Client: The target is the RNA polymerase sigma factor 70 region 4 type 2 domain-containing protein from Bacteroidota, and its sequence is: MPECMFHNDAACWRELKEGNPDALGYLYDTYIDRLFSTAIKMTDNRELAKDALQEVFIEIWHYRNSIGDVNYSYSYLAKVLKSIILKKIKAKIVISALADSDQRADEEKNIEEALVLSDIAREQTSMLNNALSNLTSRQKQVVKLRFFEGLTYEQIAAKLSMNYQSVNNLAFRAMLNLRKQMNLS
The starting binder, a 67-residue minibinder, is: SVRALVFVVRLRAALLFPSSPSDRRARFRARRFVESLQSSGESEGSLERRVARFIRALFREYRRQRR

Predicted starting complex, target first:
Amino acid sequence: MPECMFHNDAACWRELKEGNPDALGYLYDTYIDRLFSTAIKMTDNRELAKDALQEVFIEIWHYRNSIGDVNYSYSYLAKVLKSIILKKIKAKIVISALADSDQRADEEKNIEEALVLSDIAREQTSMLNNALSNLTSRQKQVVKLRFFEGLTYEQIAAKLSMNYQSVNNLAFRAMLNLRKQMNLS
Amino acid sequence: SVRALVFVVRLRAALLFPSSPSDRRARFRARRFVESLQSSGESEGSLERRVARFIRALFREYRRQRR
């Protein structure tokens, strides 16, 4: 029975980089329960949490040669897990206008990340997040600029190189969709 | 963050009170409330509780208008 094959974390990560699949198995067996607990604290979607956990170890294996020195295995694995979970949550709420002009890695433009990090957003926005996920990418873009960035419709039109009427129509349809999804009159 | 709280308040007010003259008063209160969040030195936890109370009050007003 191969227990304690690796006497410390550094040895385990070195064996992983050398392509030893037993090192990956050891990391999985050692940390999987703690990582799942961390994932569930970030999302109440158990299926998403399980998928994220699988992706952590797929990513670690795939990029094993690019990983630097790892001194604290759990802290490193948890960092990767949190990044993957945030990406998965982001896929449910996407303001795709950011891709148009975004030469910045802008975490502050990510409405979903901001909502996940706020206790009020998690408690008050589950229905809102679901409603937002049903908007088209262009509608999400307008909603973000209007309500997250605080721009007027004229400023949005200028920023997106659209005429005012097109922005107004997108915003109107977005608000109708949100009201319908949230069961408002 | 304060930005996320501002987003939630702005969007909720617009969804509940889109256009009528009585809706205008609620939207004005929401704007003033947002300004107070942005200028506050309070802890994030304190701001979150204030936002929760404000959103409940907005929804209560929305329901009252539907009677």
């Amino acid at each position: 029975m191969p227990e304690c094959m690796f006497h410390n974390d550094a040895a385990c990560w070195r064996e992983l980089k050398e392509g030893n699949p037993d090192a990956l198995g050891y990391l999985y067996d050692t940390y999987i329960d703690r990582l799942f607990s961390t994932a569930i604290k970030m999302t109440d979607n158990r299926e998403l949490a399980k998928d994220a956990l699988q992706e952590v170890f797929i990513e670690i294996w795939h990029y094993r040669n690019s990983i630097g020195d790892v001194n604290y295995s759990y802290s490193y694995l948890a960092k990767v897990l949190k990044s993957i979970i945030l990406k998965k949550i982001k896929a449910k709420i996407v303001i795709s206008a950011l891709a148009d002009s975004d030469q910045r890695a802008d975490e502050e433009k990510n409405i979903e990340e901001a909502l996940v990090l706020s206790d009020i957003a998690r408690e008050q926005t589950s229905m809102l997040n679901n409603a937002l996920s049903n908007l088209t990418s262009r509608q999400k873009q307008v909603v973000k600029l209007r309500f997250f960035e605080g721009l007027t419709y004229e400023q949005i039109a200028a920023k997106l190189s659209m005429n005012y009427q097109s922005v107004n129509n997108l915003a109107f349809r977005a608000m109708l969709n949100l009201r319908k999804q949230m069961n408002l009159s | 963050s304060v930005r996320a709280l501002v987003f939630v308040v702005r969007l909720r007010a617009a969804l509940l009170f889109p256009s009528s003259p009585s809706d205008r008063r609620a939207r004005f209160r929401a704007r003033r409330f947002v300004e107070s969040l942005q200028s506050s030195g309070e802890s994030e936890g304190s701001l979150e509780r204030r936002v929760a109370r404000f959103i409940r009050a907005l929804f209560r007003e929305y329901r009252r208008q539907r009677r």
The structures are computed, and every effect on binding discussed here rests on a computed interface score, not an experiment.

Client: Trial 1 makes two mutations in the binder's helix 1, L5S and V8A. If we swap in this variant, does the binder hold onto the target any differently?

Consultant: Yes, it is predicted to lose some hold. In the baseline, L5 has no lasting contact with the target and V8 only grazes the target's T125. The variant's placement is too uncertain to say what S5 and A8 touch. Both mutations remove greasy surface, which may contribute, but such thin contacts don't really explain the drop. The baseline stays as it is.

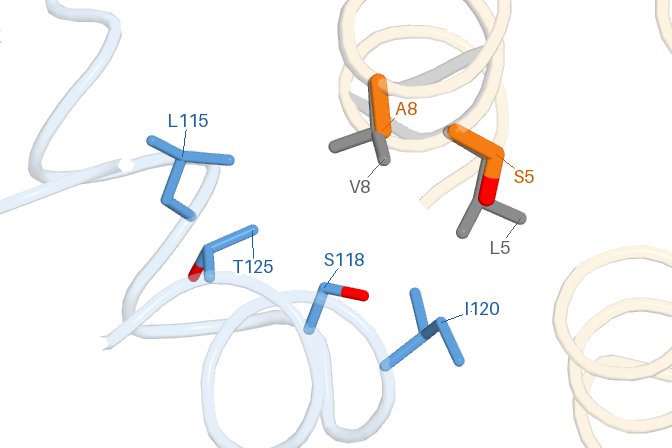
Close-up of L5S and V8A, the variant laid onto the earlier pose, with old side chains gray, new ones orange and the target's L115, S118, I120 and T125 blue. Each close-up shows one of several predicted models, with close polar atoms joined by dashes; the text counts only contacts that most of the models share.

Client: Trial 2 changes three helix 1 residues: L5K, L11F and L16M. Is binding to the target preserved in this variant?

Consultant: No, it's predicted to be greatly reduced. L11 sits in a greasy pocket formed by the target's L128, V143, F147, M175 and L178, while L16 packs against L184. L5 touches nothing steadily. The model no longer places the variant reliably, so its new contacts can't be read. One plausible reason is that phenylalanine is too bulky for the space L11 fills, though three mutations share the blame. The baseline is unchanged.

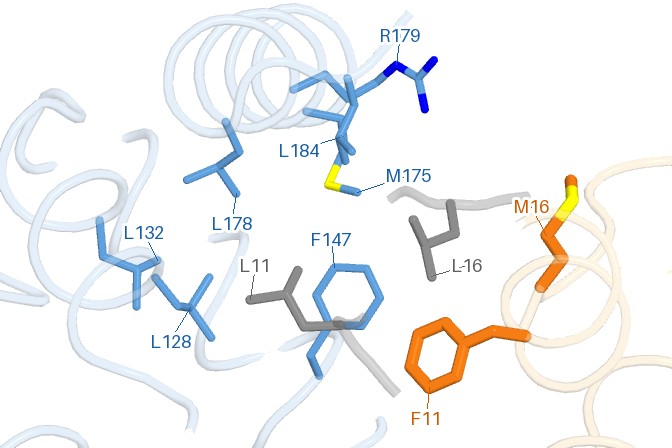
Close-up of L11F and L16M, the variant laid onto the earlier pose, with the target's L128, L132, F147, M175, L178, R179 and L184.

Client: Trial 3 pairs A4V in helix 1 with V51G in helix 3. Would you expect these mutations to help this binder engage the target?

Consultant: No, engagement seems unaffected in the prediction. A4 brushes the target's F148; V4 brushes F148 and L115, a small gain in greasy contact. Residue 51 has no steady contact as valine or as glycine. The binder shifts a little in the model, but little of substance changes at these positions. Neither mutation is carried forward.

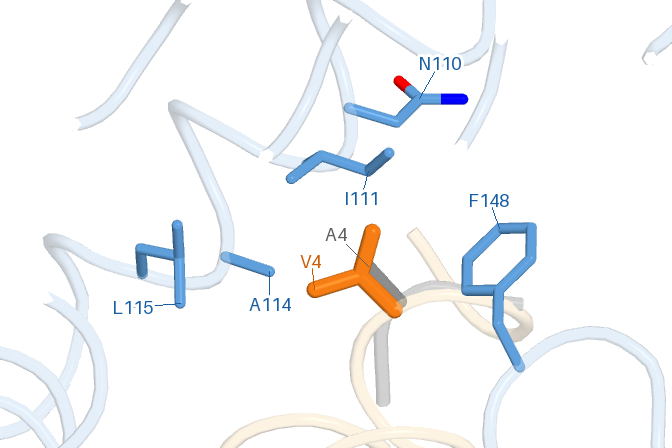
Close-up of A4V, the old binder laid onto the new pose, with the target's N110, I111, A114, L115 and F148.

Client: Trial 4 takes R3M and F7K in helix 1 with E48V in helix 3. If we swap in this variant, does the binder hold onto the target any differently?

Consultant: Yes, it is predicted to lose hold badly. R3 packs on the target's F148 and forms a salt bridge with E149. F7 is buried among L132, V143, F147 and F148. E48 makes no steady contact. The variant has no dependable predicted placement. Methionine can't form R3's salt bridge, and lysine brings a charge into F7's greasy surroundings, so either could plausibly hurt. The baseline stands.

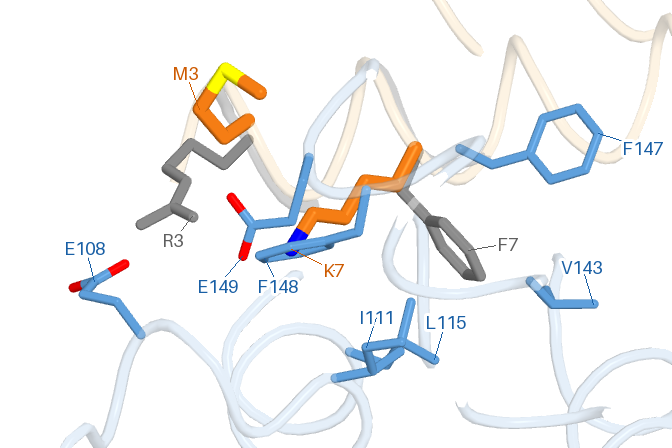
Close-up of R3M and F7K, the variant laid onto the earlier pose, with the target's E108, I111, L115, V143, F147, F148 and E149.

Client: Trial 5 combines L11W in helix 1 with I55N in helix 3. Is binding to the target preserved in this variant?

Consultant: No, it's predicted to be much reduced. L11 starts in its pocket of L128, V143, F147, M175 and L178, whereas I55 has no steady partner on the target. Where W11 and N55 end up is unclear. Tryptophan is greasy but far larger than leucine, so crowding is a reasonable guess. Both mutations are dropped.

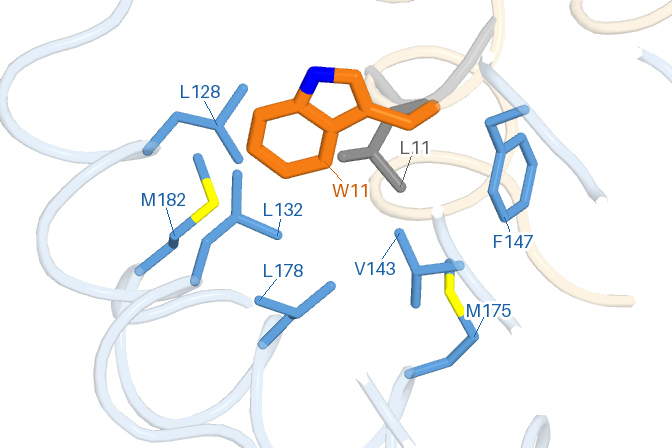
Close-up of L11W, the variant laid onto the earlier pose, with the target's L128, L132, V143, F147, M175, L178 and M182.

Client: Trial 6 puts L11N in helix 1 alongside E48D and V51I in helix 3. Would you expect this set to help the binder engage the target?

Consultant: No, it should hinder engagement severely, according to the prediction. L11 is the only one of the three with steady target contacts in the baseline, the same five-residue greasy pocket. Asparagine is polar and probably a poor match there. The variant's own contacts can't be trusted, and the helix 3 mutations may also play a part. The baseline is kept.

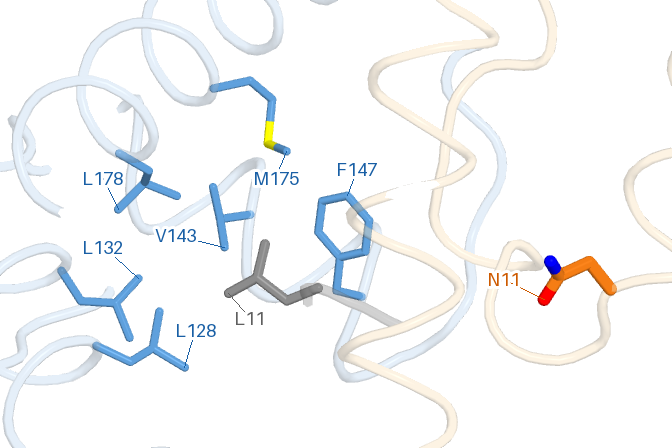
Close-up of L11N, the variant laid onto the earlier pose, with the target's L128, L132, V143, F147, M175 and L178.

Client: Trial 7 makes F7A in helix 1 and Y62I in helix 3. If we swap in this variant, does the binder hold onto the target any differently?

Consultant: Yes, a large loss of hold is predicted. F7 packs on the target's L132, V143, F147 and F148. Y62 packs on L184 and hydrogen-bonds to S185, both its side chain and its backbone. Alanine is too small to fill F7's place, and isoleucine can't make Y62's hydrogen bonds; the trial can't say which matters more. The model gives no reliable new contacts, and the baseline holds.

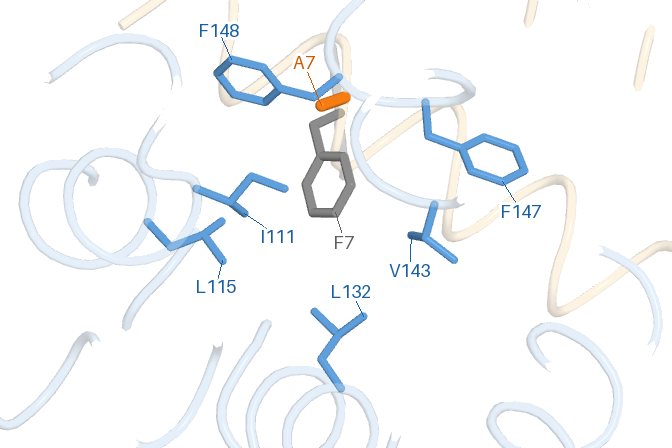
Close-up of F7A, the variant laid onto the earlier pose, with the target's I111, L115, L132, V143, F147 and F148.

Client: Trial 8 joins L11V in helix 1 to R66E in helix 3. Is binding to the target preserved in this variant?

Consultant: No, it's predicted to be reduced, plainly though not drastically. L11 fills the pocket between L128, V143, F147, M175 and L178; R66 only skims the target's S185. Valine stays greasy but is smaller, so it may fill the pocket less well. The variant's placement is uncertain, and R66E also reverses a charge. Neither mutation is adopted.

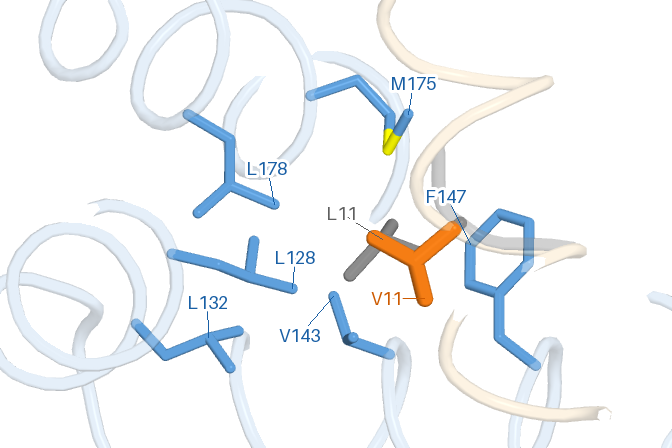
Close-up of L11V, the variant laid onto the earlier pose, with the target's L128, L132, V143, F147, M175 and L178.

Client: Trial 9 tests L5E in helix 1 with E48M in helix 3. Would you expect these mutations to help this binder engage the target?

Consultant: No, they should hinder it strongly, by prediction. The contacts don't say why: neither L5 nor E48 has a steady partner on the target in the baseline, and the variant can't be placed with confidence. The baseline remains.

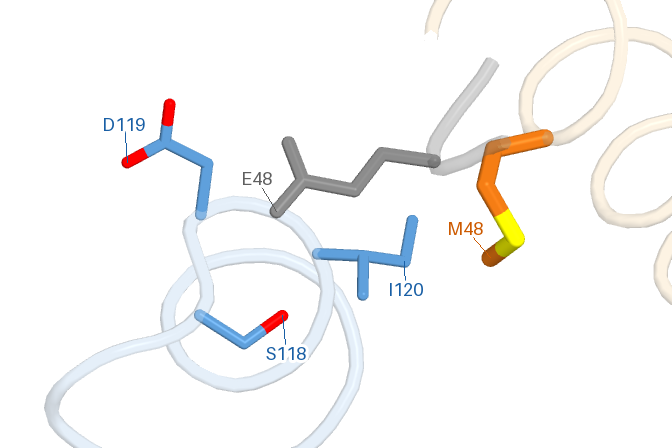
Close-up of E48M, the variant laid onto the earlier pose, with the target's S118, D119 and I120.

Client: Trial 10 brings together L5F and R12I in helix 1 and E48Q in helix 3. If we swap in this variant, does the binder hold onto the target any differently?

Consultant: Yes, it is predicted to hold on better. R12's side chain hydrogen-bonds to the backbone of the target's Q124; I12 gives that up and packs on L128 instead. That greasy contact may help, but credit can't be divided among the three. F5 and Q48 gain no steady contact, the pose shifts, and L15 loses its packing on M182. All three mutations enter the baseline.

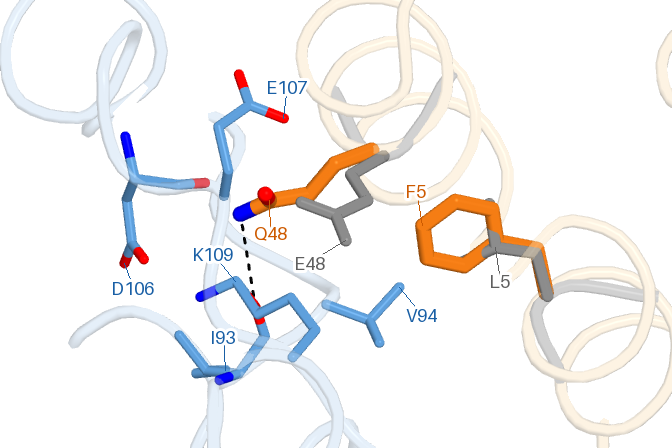
Close-up of L5F and E48Q, the old binder laid onto the new pose, with the target's I93, V94, D106, E107 and K109.

Client: From that new baseline, trial 11 makes three helix 3 mutations: I55A, R56H and F59H. Is binding to the target preserved in this variant?

Consultant: No, it's predicted to be reduced. Yet the contacts look no poorer: A55 lightly touches the target's Q124, H56 gains packing on I120, and H59 still packs on Q124 as F59 does. The pose moves as well. Alanine and histidine offer less greasy surface than isoleucine and phenylalanine, a possible but unproven cause. The baseline is retained.

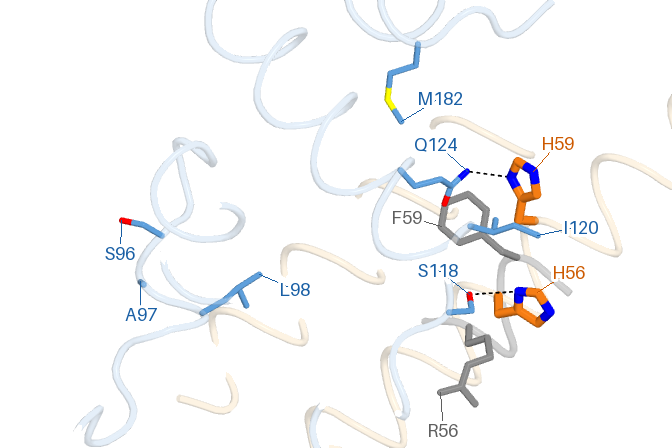
Close-up of R56H and F59H, with the target's S96, A97, L98, S118, I120, Q124 and M182.

Client: Trial 12 pairs L15Q in helix 1 with R63A in helix 3. Would you expect these mutations to help this binder engage the target?

Consultant: No, they should hinder engagement heavily, as predicted. L15 packs on the target's M175 and L178, while R63 merely grazes Q124. Glutamine is polar and likely suits those greasy neighbors poorly. R63A can't be ruled out as a contributor, and the variant's contacts are unreadable. The baseline doesn't change.

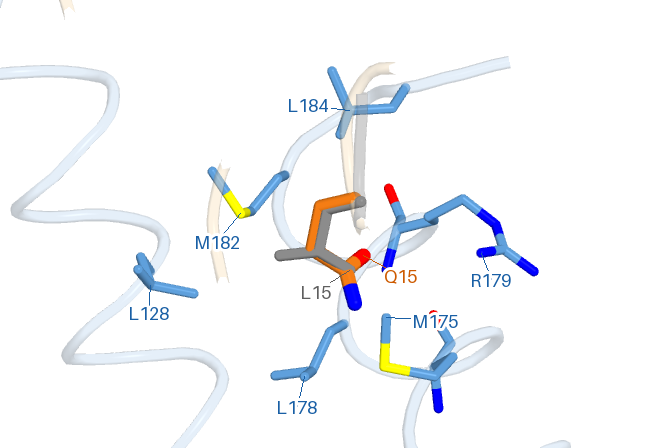
Close-up of L15Q, the variant laid onto the earlier pose, with the target's L128, M175, L178, R179, M182 and L184.

Client: Trial 13 combines L15N and L16F in helix 1 with R49E in helix 3. If we swap in this variant, does the binder hold onto the target any differently?

Consultant: Yes, it is predicted to lose much of its hold. L15 packs on M175 and L178, and its neighbor L16 on L184; R49 has no steady contact. Asparagine, being polar, probably fits poorly beside the target's methionine and leucine. What F16 and E49 contribute is unknown, since the model doesn't settle on a placement. The baseline stays put.

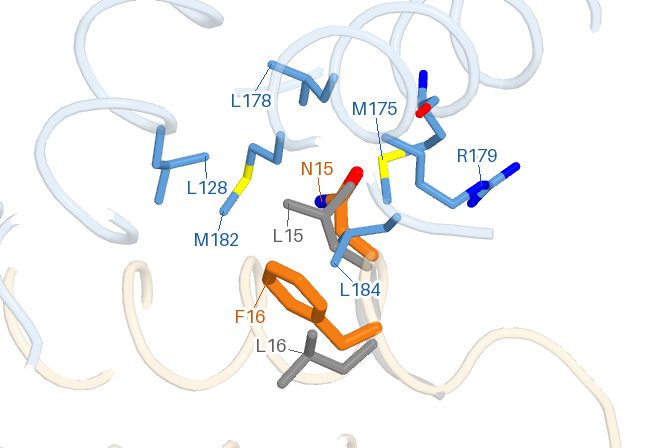
Close-up of L15N and L16F, the variant laid onto the earlier pose, with the target's L128, M175, L178, R179, M182 and L184.

Client: Trial 14 makes F7Y and L16I in helix 1 and R53K in helix 3. Is binding to the target preserved in this variant?

Consultant: No, a large reduction is predicted. F7 packs on V143, F147 and F148; Y7 keeps the two phenylalanines, loses V143 and picks up A97. I16 only skims L184, where L16 packs firmly. Residue 53 has no steady contact either way. Tyrosine's added polar group may be unwelcome in a greasy site, but the weaker contact at 16 could matter too. All three are set aside.

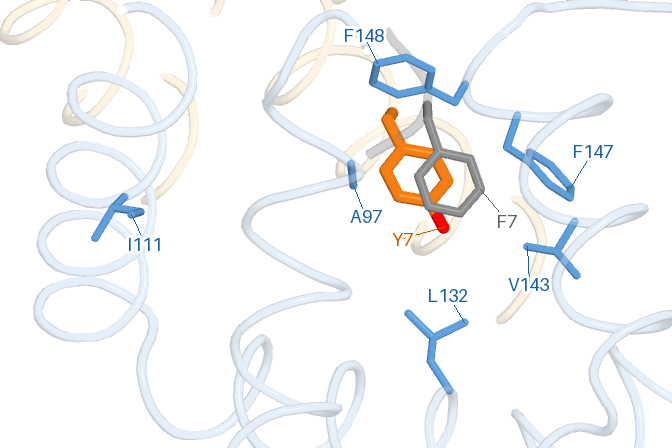
Close-up of F7Y, with the target's A97, I111, L132, V143, F147 and F148.

Client: Trial 15 makes F5L in helix 1, restoring the original leucine, and G45P in helix 3. Would you expect these mutations to help this binder engage the target?

Consultant: Yes, they should help, on the prediction. The contacts explain little of it: L5 lightly touches the target's L117, where F5 has no steady partner, and residue 45 makes no steady contact before or after. Proline is stiffer than glycine, which might steady the binder itself, but that is a guess. Both mutations join the baseline.

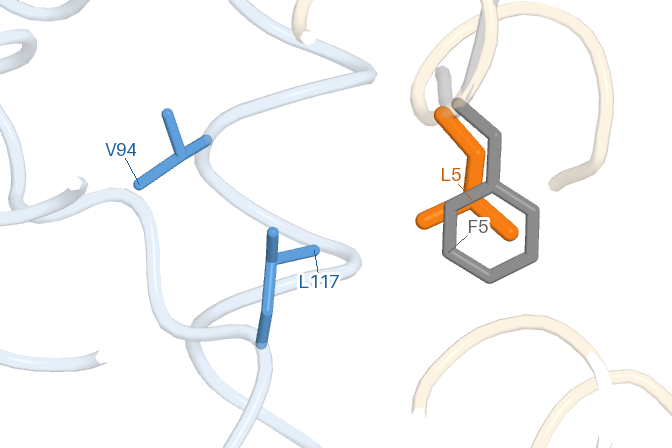
Close-up of F5L, with the target's V94 and L117.

Client: Trial 16 tests A4E in helix 1 with R56P in helix 3. If we swap in this variant, does the binder hold onto the target any differently?

Consultant: Yes, a better hold is predicted. A4 only brushes F148, whereas E4 packs on A97. R56 packs on I120; P56 packs on I120, L117 and A121, perhaps because proline is greasy and uncharged. The pose shifts, L5 now packs on A97, and Q48's side chain hydrogen-bonds to A97's backbone. The two mutations can't be credited separately, but both go into the baseline.

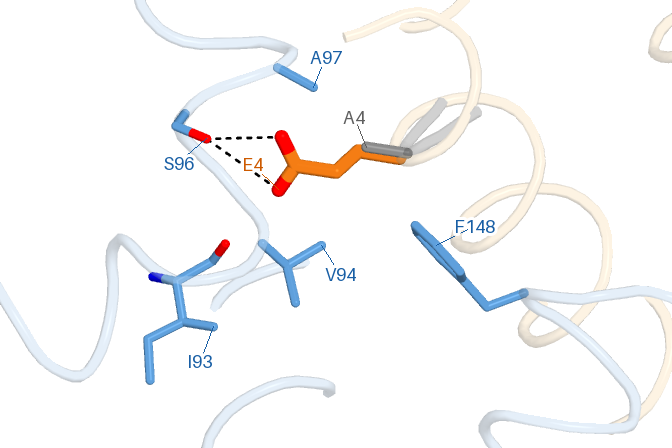
Close-up of A4E, the old binder laid onto the new pose, with the target's I93, V94, S96, A97 and F148.

Client: Trial 17 puts L5G in helix 1 with F59M in helix 3. Is binding to the target preserved in this variant?

Consultant: No, it's predicted to be far weaker. Glycine has no side chain to replace L5's packing on A97, a likely part of the loss. M59 still packs on Q124, as F59 does. Elsewhere, Q48 loses its hydrogen bond to A97 and P56 its contact with A121; new packing by R10 on F147 and I55 on A121 doesn't compensate. The baseline is kept.

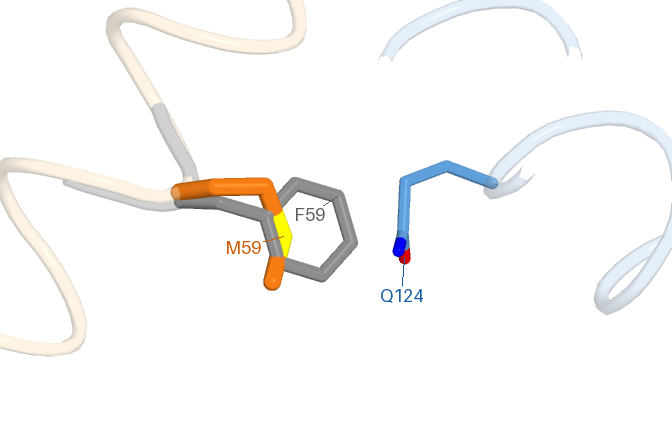
Close-up of F59M, the old binder laid onto the new pose, with the target's Q124.

Client: Trial 18 makes R10A and I12V in helix 1 and I55L in helix 3. Would you expect these mutations to help this binder engage the target?

Consultant: No, predicted engagement seems unaffected. A10 still brushes F147 but leaves G150. V12, smaller than isoleucine, only grazes L128. L55 swaps firm packing on Q124 for light touches on A121, Q124 and T125. F59 gains packing on M182, which may offset these small losses. The mutations aren't carried forward.

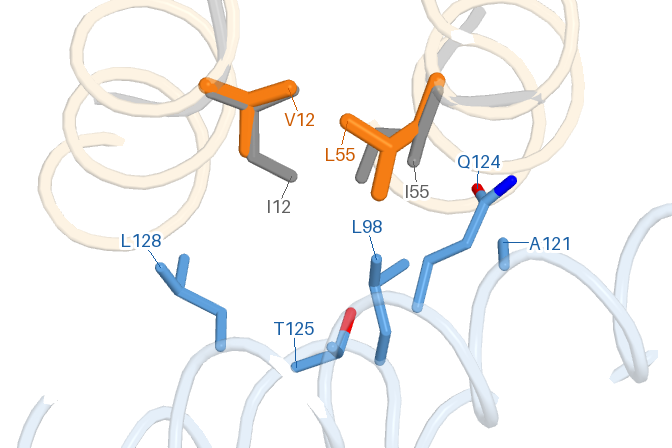
Close-up of I12V and I55L, with the target's L98, A121, Q124, T125 and L128.

Client: Which design is the best overall, then?

Consultant: The baseline set in trial 16. It differs from the start by A4E, R12I, G45P, E48Q and R56P, and is predicted to bind far better, though whether it really binds is unknown. Its sequence is: SVRELVFVVRLIAALLFPSSPSDRRARFRARRFVESLQSSGESEPSLQRRVARFIPALFREYRRQRR

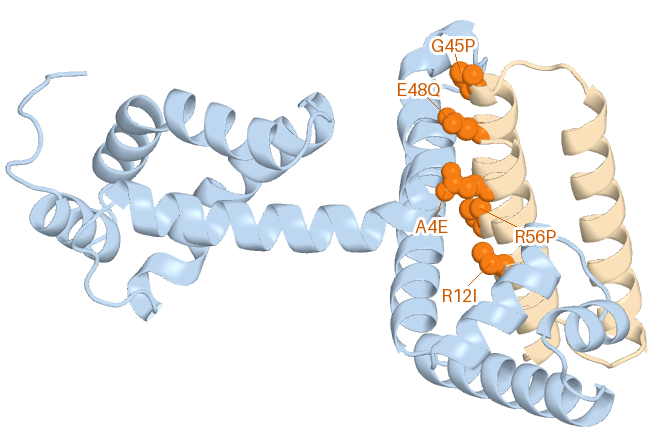
The whole final complex, with the target pale blue, the binder pale orange and the side chains that differ from the start shown as orange spheres.

Client: What does this target want from a binder?

Consultant: Above all, the predictions favor a greasy helix 1. F7 sits among the target's L132, V143, F147 and F148; L11 among L128, V143, F147, M175 and L178; L15 on M175 and L178; L16 on L184. Every trial that alters one of these is predicted to do worse, whether the newcomer is polar, smaller or bulkier. So keep phenylalanine at 7 and leucine at 11, 15 and 16, and avoid polar or charged replacements at 7, 11 and 15.

Around that core, the needs are more varied. Position 5 seems to favor a greasy side chain: serine, lysine, glutamate and glycine all appear in losing variants. Isoleucine at 12 can pack on L128, and valine there appears tolerable. R3 pairs with the target's E149, and in the final model R49 and R53 pair with E107 and E108, so positive charge suits those places. On helix 3, Y62 offers both packing on L184 and a hydrogen bond to S185's backbone, Q48 hydrogen-bonds to the backbones of A97 and S101, and P56 covers L117, I120 and A121.

Hold all this with some doubt. Every trial combines mutations, so no single one is proven decisive, and the case is firmest at 7, 11 and 15, where different replacements repeatedly coincide with predicted losses.